# Designing a minibinder against a FeoA-like protein

Our target is a bacterial ferrous iron transporter FeoA-like domain-containing protein.

Target sequence: MPENYKTVSLSKMSIGQKGRIRDFVVESDDCERIEEMGVTPGEHVEVVRYAPLGDPIEIKIRGYHLSLRKEEAELIQVEVIP

Starting binder: GPIPVIVAPARRGRARLRRPPDAPPELVDELTALADEAIRRGHRELRERPRVFRSVEDAIAALRRLLQ

Every structure and outcome here is a computed prediction, and nothing has been measured.

## Ile3His, Arg14Glu, Ala15Asn and Asp29Tyr

On the binder, Ile3 rests against target Tyr64, Ala15 makes a backbone hydrogen bond with target Arg69, and Arg14 and Asp29 form salt bridges with target Asp55 and Arg49, respectively.

With all four mutated, computed binding goes down, and we keep the starting design. The variant has no reliable placement on the target, so we can only suspect that removing complementary charges matters.

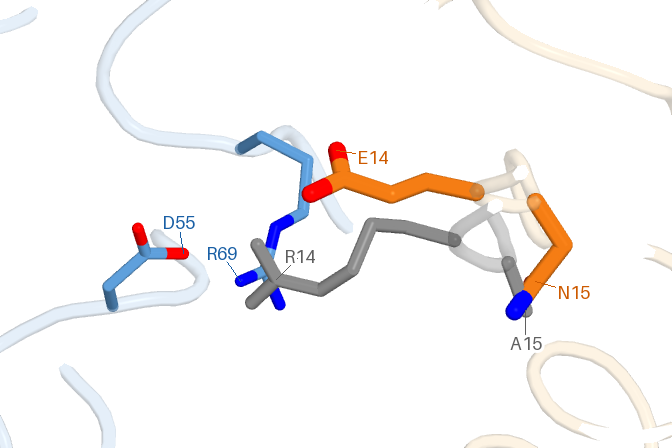
Arg14Glu and Ala15Asn near target Asp55 and Arg69, with old side chains gray, new ones orange and target residues blue. The close-ups each come from a single predicted structure, whose polar contacts are dashed; a bond that most other predictions lack is treated as absent in the text.

## Ile3Val and Ala10Gly

Here we shorten Ile3, beside target Tyr64, and remove the methyl group of Ala10, which grazes target Arg69 and Glu72. Computed binding falls, and the binder's position becomes uncertain. Valine may reach the tyrosine less well, or glycine may loosen the first strand.

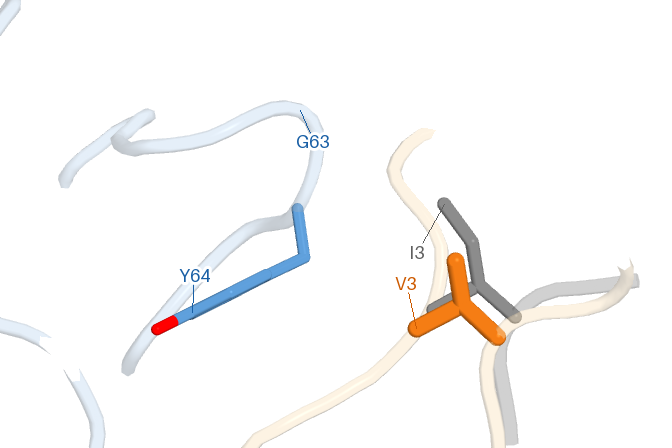
Ile3Val beside target Gly63 and Tyr64.

## Arg11Leu, Pro21Val and Asp29Gly

Arg11 pairs with target Asp30, Pro21 lies against target Tyr64 and His65, and Asp29 pairs with target Arg49. This variant lowers computed binding and gives no trustworthy complex. Neither leucine nor glycine can form a salt bridge, which offers a plausible explanation.

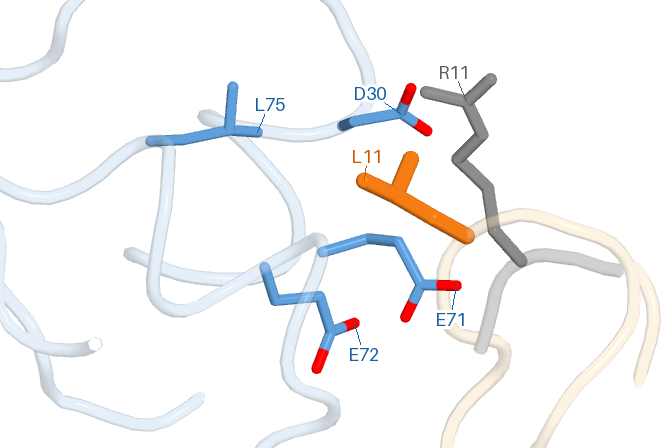
Arg11Leu with target Asp30, Glu71 and Glu72.

## Arg19Tyr and Pro21Ser

Arg19, on the binder's second strand, forms a salt bridge with target Glu58 and hydrogen-bonds to target His65. In the following loop, Pro21 touches target Tyr64 and His65.

Computed binding goes up sharply, making this the best design so far. Tyr19 keeps the backbone pairing with target His65, hydrogen-bonds to target Glu58, and lies across both and target Ser67. Ser21 hydrogen-bonds to the same histidine, and binder Asp29 no longer sits close to the like-charged target Glu58. A ring and hydroxyl groups probably suit this polar surface, though we cannot divide the credit between the mutations.

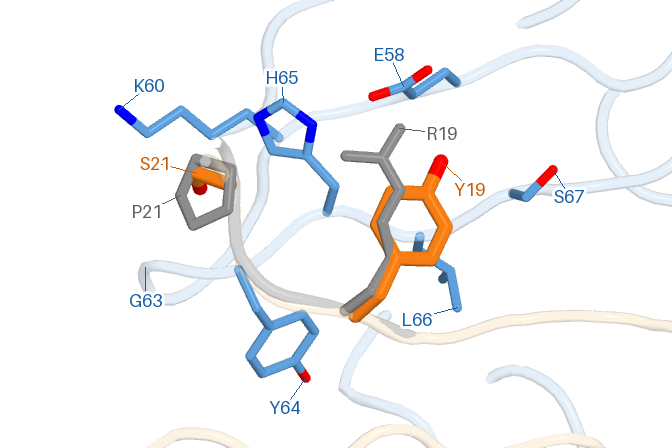
Arg19Tyr and Pro21Ser with target Glu58, Tyr64, His65 and Ser67.

## Arg14Tyr, Arg16Leu and Asp29Met

These residues form salt bridges with target Asp55, Glu72 and Arg49, respectively, and Arg16 also covers target Met37, Leu66 and Leu68.

The result is a drop in computed binding. Tyr14 leans on target Arg69, Leu16 keeps part of the nonpolar contact, and Met29 finds no lasting partner. New contacts with target Arg33 apparently cannot make up for the missing salt bridges.

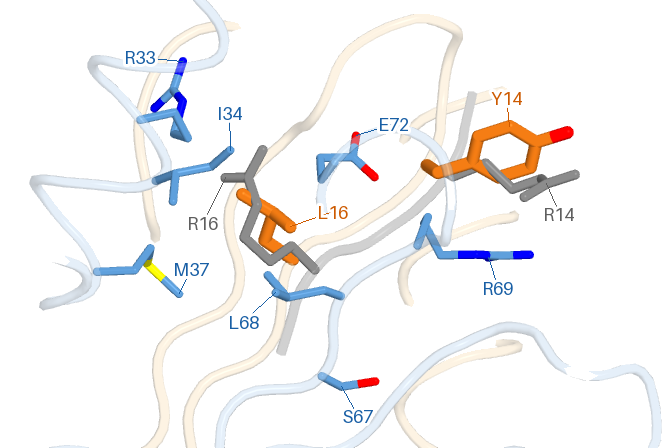
Arg16Leu and Arg14Tyr among target Arg33, Met37, Leu68, Arg69 and Glu72.

## Arg12Lys and Arg18Asn

Arg12 reaches from a loop to pair with target Glu71. Arg18 lies over target Met37, Tyr64 and Leu66, hydrogen-bonding to the tyrosine.

Computed binding goes down steeply. Lys12 keeps the salt bridge, while Asn18 loses target Leu66 and the hydrogen bond. Nearby, binder Tyr19 loses contact with target Ser67, and binder Ser21 its hydrogen bond to target His65, so the cost may partly come from disturbing neighbours.

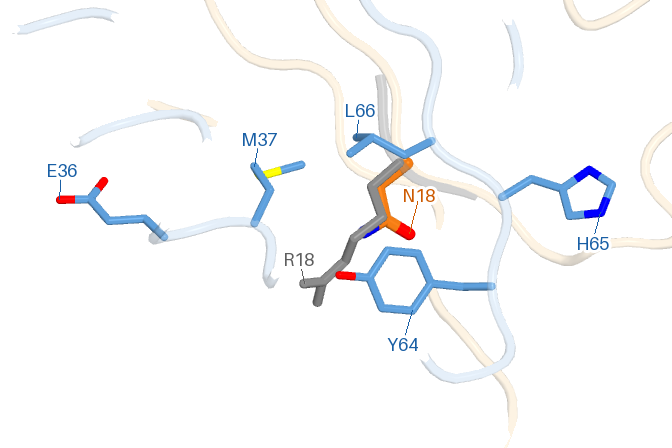
Arg18Asn with target Met37, Tyr64 and Leu66.

## Arg14Tyr, Leu17Phe and Val28Ile

Arg14 pairs with target Asp55, Leu17 bonds backbone to backbone with target Ser67, and Val28, in the first helix, brushes target Arg49.

We see a large fall in computed binding. Phe17 and Ile28 behave much like their predecessors, but Tyr14 gives up the salt bridge, and binder Ala15 loses its backbone bond with target Arg69. Both losses accompanied Arg14Tyr before, making it a likely contributor.

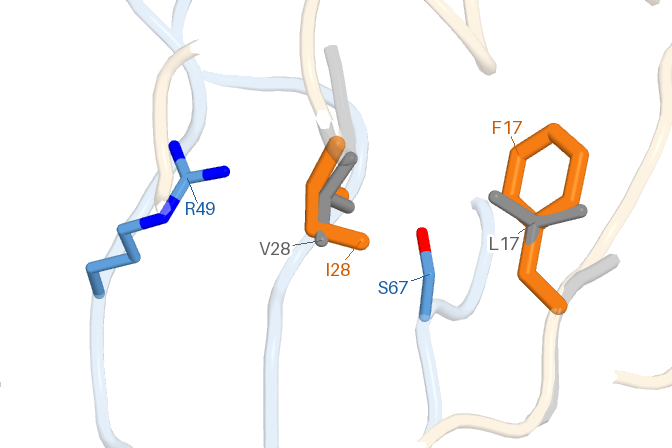
Leu17Phe and Val28Ile near target Ser67 and Arg49.

## Val7Ile, Arg18Ser, Glu45Pro and Arg51Gln

Of these residues, only Arg18 steadily touches the target, at its Met37, Tyr64 and Leu66.

Computed binding rises, and all four mutations join the best design so far. Ser18 still touches target Tyr64 and Leu66, and binder Tyr19 gains a hydrogen bond to target Ser67. So arginine is dispensable here. Perhaps serine lets the strand settle in a way asparagine does not, although the other mutations could be helping through the fold.

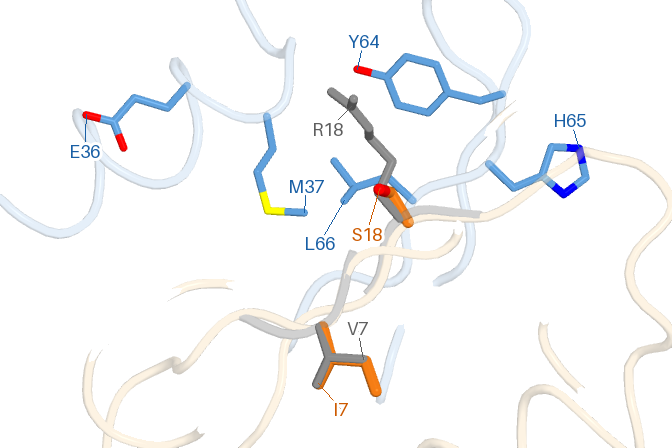
Arg18Ser and Val7Ile with target Met37, Tyr64 and Leu66.

## Arg12Ala, Ser21Arg and Asp36Ala

Arg12 and Asp36 form salt bridges with target Glu71 and Arg69, while Ser21 hydrogen-bonds to target His65. Replacing them sends computed binding far down, with no dependable arrangement to inspect. The alanines cannot pair charges, and arginine may be too bulky beside the histidine.

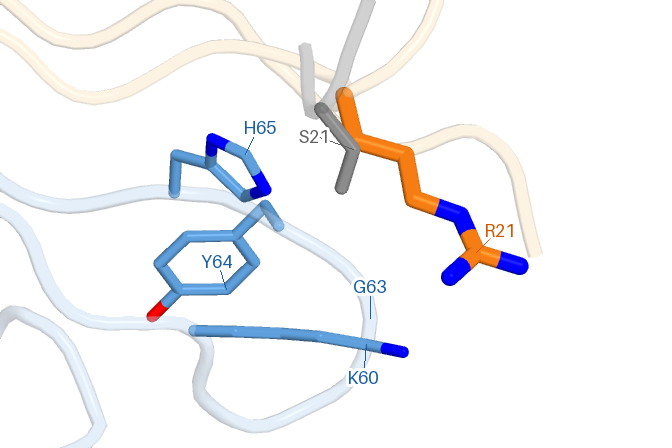
Ser21Arg near target Lys60, Tyr64 and His65.

## Arg11Tyr, Ala15Glu, Tyr19Lys and Asp29Leu

Arg11 and Asp29 pair with target Asp30 and Arg49, Ala15 has its backbone bond with target Arg69, and Tyr19 spans target Glu58, His65 and Ser67.

Computed binding drops heavily, and the binder cannot be placed with confidence. Losing the tyrosine along with those charge pairs is a reasonable guess at the cause.

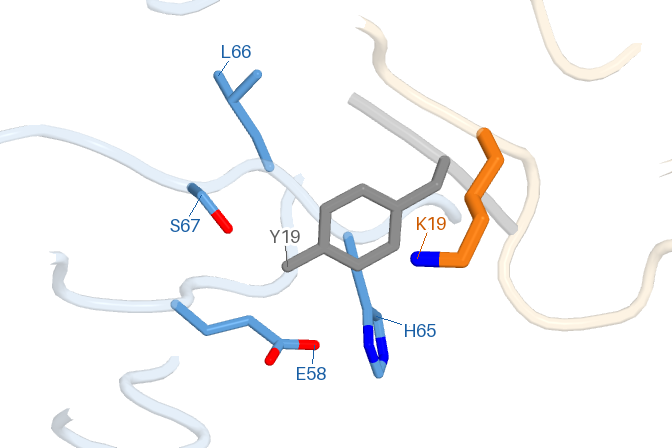
Tyr19Lys with target Glu58, His65 and Ser67.

## Arg12Ala and Val28Leu

Arg12 holds target Glu71 in a salt bridge, whereas Val28 only skims target Arg49 and Ser67.

Down goes computed binding, by a wide margin. Ala12 has no steady partner, Leu28 stays peripheral, and binder Tyr19 and Ser21 lose their hydrogen bonds to target Ser67 and His65. The missing charge probably matters, though leucine could also be nudging the strand.

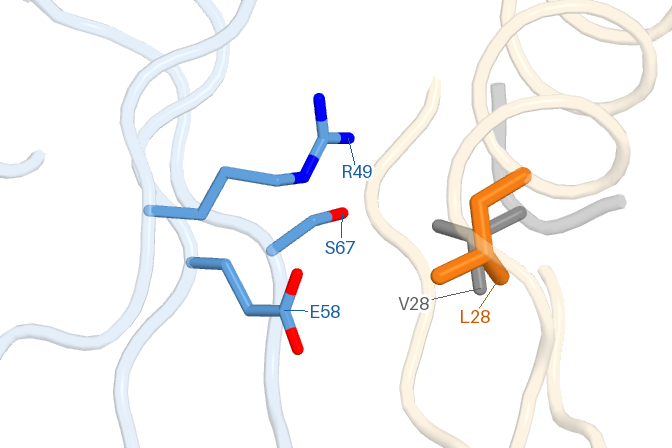
Val28Leu near target Arg49, Glu58 and Ser67.

## Arg14Glu, Arg16Pro, Leu17Ser and Tyr19Phe

All four sit on the second strand. The arginines pair with target Asp55 and Glu72, Leu17's backbone bonds to target Ser67, and Tyr19 hydrogen-bonds to target Glu58 and Ser67.

Computed binding plunges, leaving the contacts uncertain. We have several suspects: glutamate reverses a charge, proline tends to disrupt strands, and phenylalanine lacks tyrosine's hydroxyl.

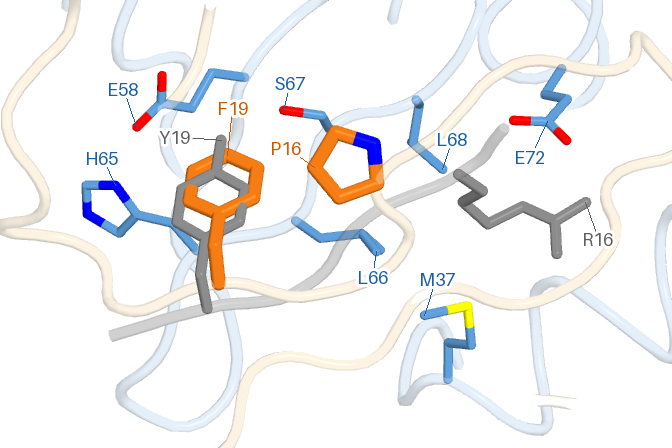
Arg16Pro and Tyr19Phe, laid onto the earlier design's pose, with target Met37, Glu58, Ser67 and Glu72.

## Arg14Trp, Leu17Phe, Tyr19Ser and Val28Leu

Arg14 pairs with target Asp55, Leu17 and Tyr19 bond along the target's strand at Ser67 and His65, and Val28 lies at the fringe, near target Arg49.

This variant takes computed binding down a long way, and no convincing complex emerges. Larger nonpolar side chains apparently cannot replace Arg14's charge and Tyr19's reach.

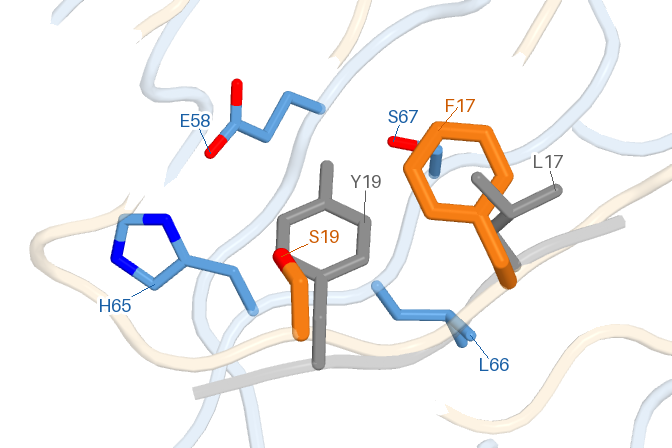
Tyr19Ser and Leu17Phe with target Glu58, His65 and Ser67.

## Ser18Phe, Tyr19Asn, Pro25Tyr and Val28Asp

Ser18 and Tyr19 together cover target Tyr64 through Ser67. Pro25 rests on target Arg49 and makes a backbone hydrogen bond with it, while Val28 lies just within reach.

Computed binding is much lower, and the binding geometry is unresolved. Phenylalanine may crowd the strands, while asparagine probably cannot cover what tyrosine does.

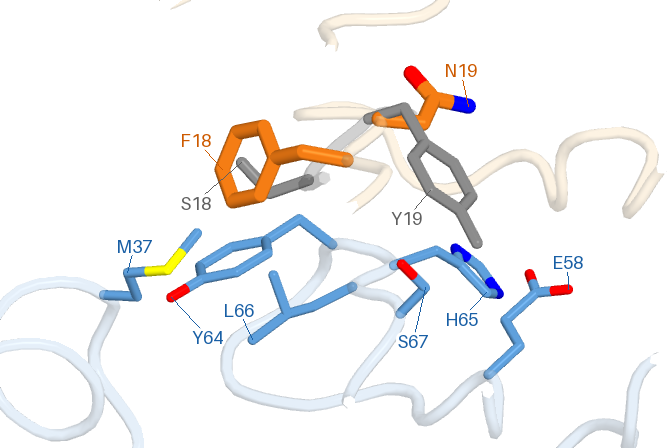
Tyr19Asn and Ser18Phe with target Glu58, Tyr64, His65 and Leu66.

## Ala8Ile and Arg11Lys

On the first strand, Ala8 lightly contacts target Met37, and Arg11 pairs with target Asp30.

Computed binding declines, even though Ile8 sits against the methionine and Lys11 keeps the salt bridge. Binder Ile6 loses target Met37, and binder Arg16 loses target Leu66 and Leu68, suggesting that bulk at position 8 displaces neighbours.

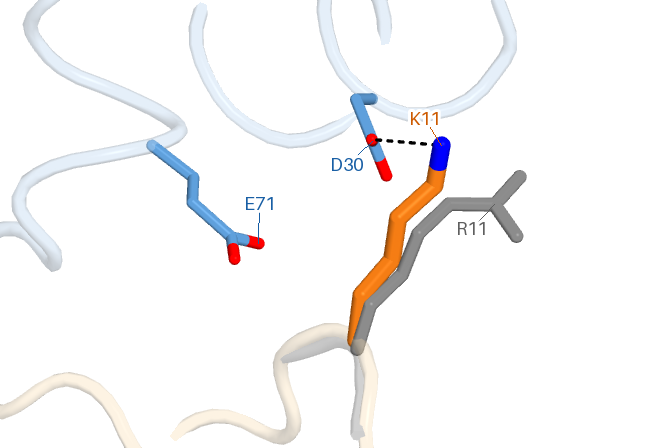
Arg11Lys with target Asp30 and Glu71.

## Ala8Phe, Pro25Asp and Asp36Glu

Ala8 borders target Met37, Pro25 rests on target Arg49, and Asp36 pairs with target Arg69.

The loss in computed binding is large. Phe8 contacts the methionine, but binder Ile6 and Arg16 lose the same contacts as with Ile8, again suggesting crowding. Glu36 keeps its salt bridge. Asp25 gains one with target Arg49, but loses the backbone bond and approaches the like-charged target Glu58.

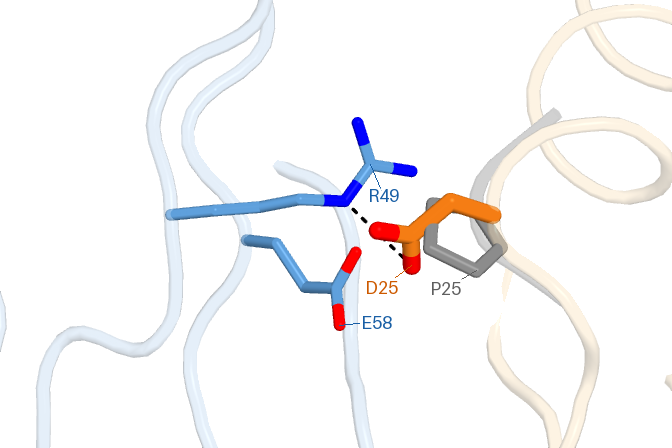
Pro25Asp near target Arg49 and Glu58.

## Ile3Leu, Ala10Glu, Leu17Lys and Ser21Ala

Ile3 touches target Tyr64, Ala10 borders target Arg69 and Glu72, Leu17's backbone bonds to target Ser67, and Ser21 hydrogen-bonds to target His65.

Computed binding falls sharply, without a reliable structure to explain it. Removing serine's hydroxyl or introducing charges at the interface could each contribute.

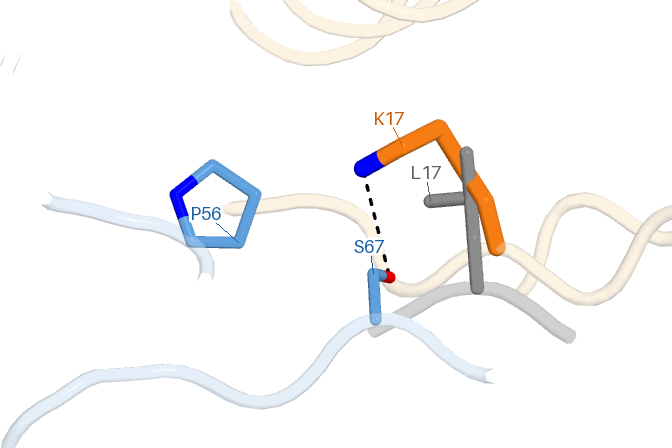
Leu17Lys near target Pro56 and Ser67.

## Glu26Arg, Leu46Ile and Glu57Asp

These binder residues lie in the first helix, a loop and the second helix, and none steadily touches the target. Computed binding goes up, and we keep all three mutations. Their replacements make no lasting target contact either, so the contacts do not explain the gain.

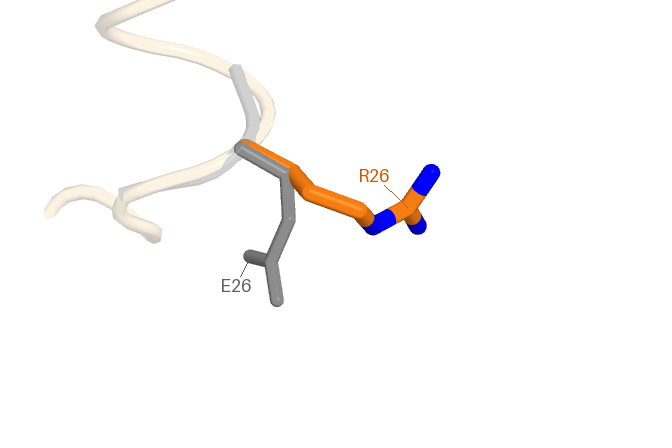
Glu26Arg, with no target residue close enough to draw.

## What this target wants from a binder

The best design overall carries Val7Ile, Arg18Ser, Arg19Tyr, Pro21Ser, Glu26Arg, Glu45Pro, Leu46Ile, Arg51Gln and Glu57Asp. Its computed binding is far above the starting design's, and its interface is confidently predicted.

Final binder: GPIPVIIAPARRGRARLSYPSDAPPRLVDELTALADEAIRRGHRPIRERPQVFRSVDDAIAALRRLLQ

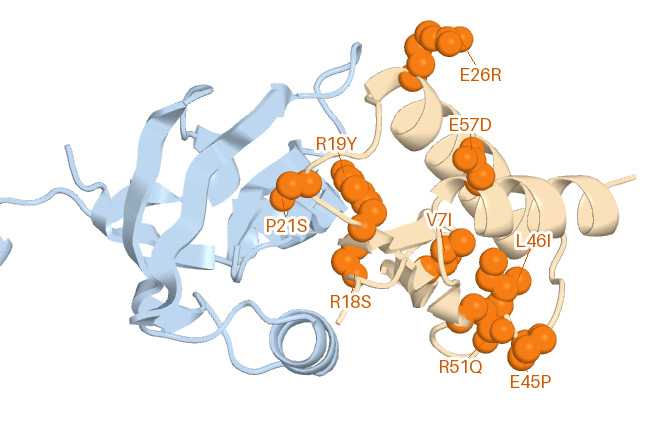
The final complex, with the target pale blue, the binder pale orange and mutated side chains as orange spheres.

The predictions favor a binder strand whose backbone, at positions 17 and 19, pairs with target Ser67 and His65. They favor tyrosine at 19, hydrogen-bonding to target Glu58 and Ser67, with small serines at 18 and 21. Around target Met37, they favor nonpolar contact from binder Ile6 and the long stem of Arg16, with a small alanine at 8.

They also favor complementary charges: binder arginines at 11, 12, 14 and 16 facing target Asp30, Glu71, Asp55 and Glu72, and binder aspartates at 29 and 36 facing target Arg49 and Arg69. Because mutations always come in groups here, each preference is an inference. On that footing, the predictions argue against stripping those charges, replacing Tyr19, or adding bulk at position 8.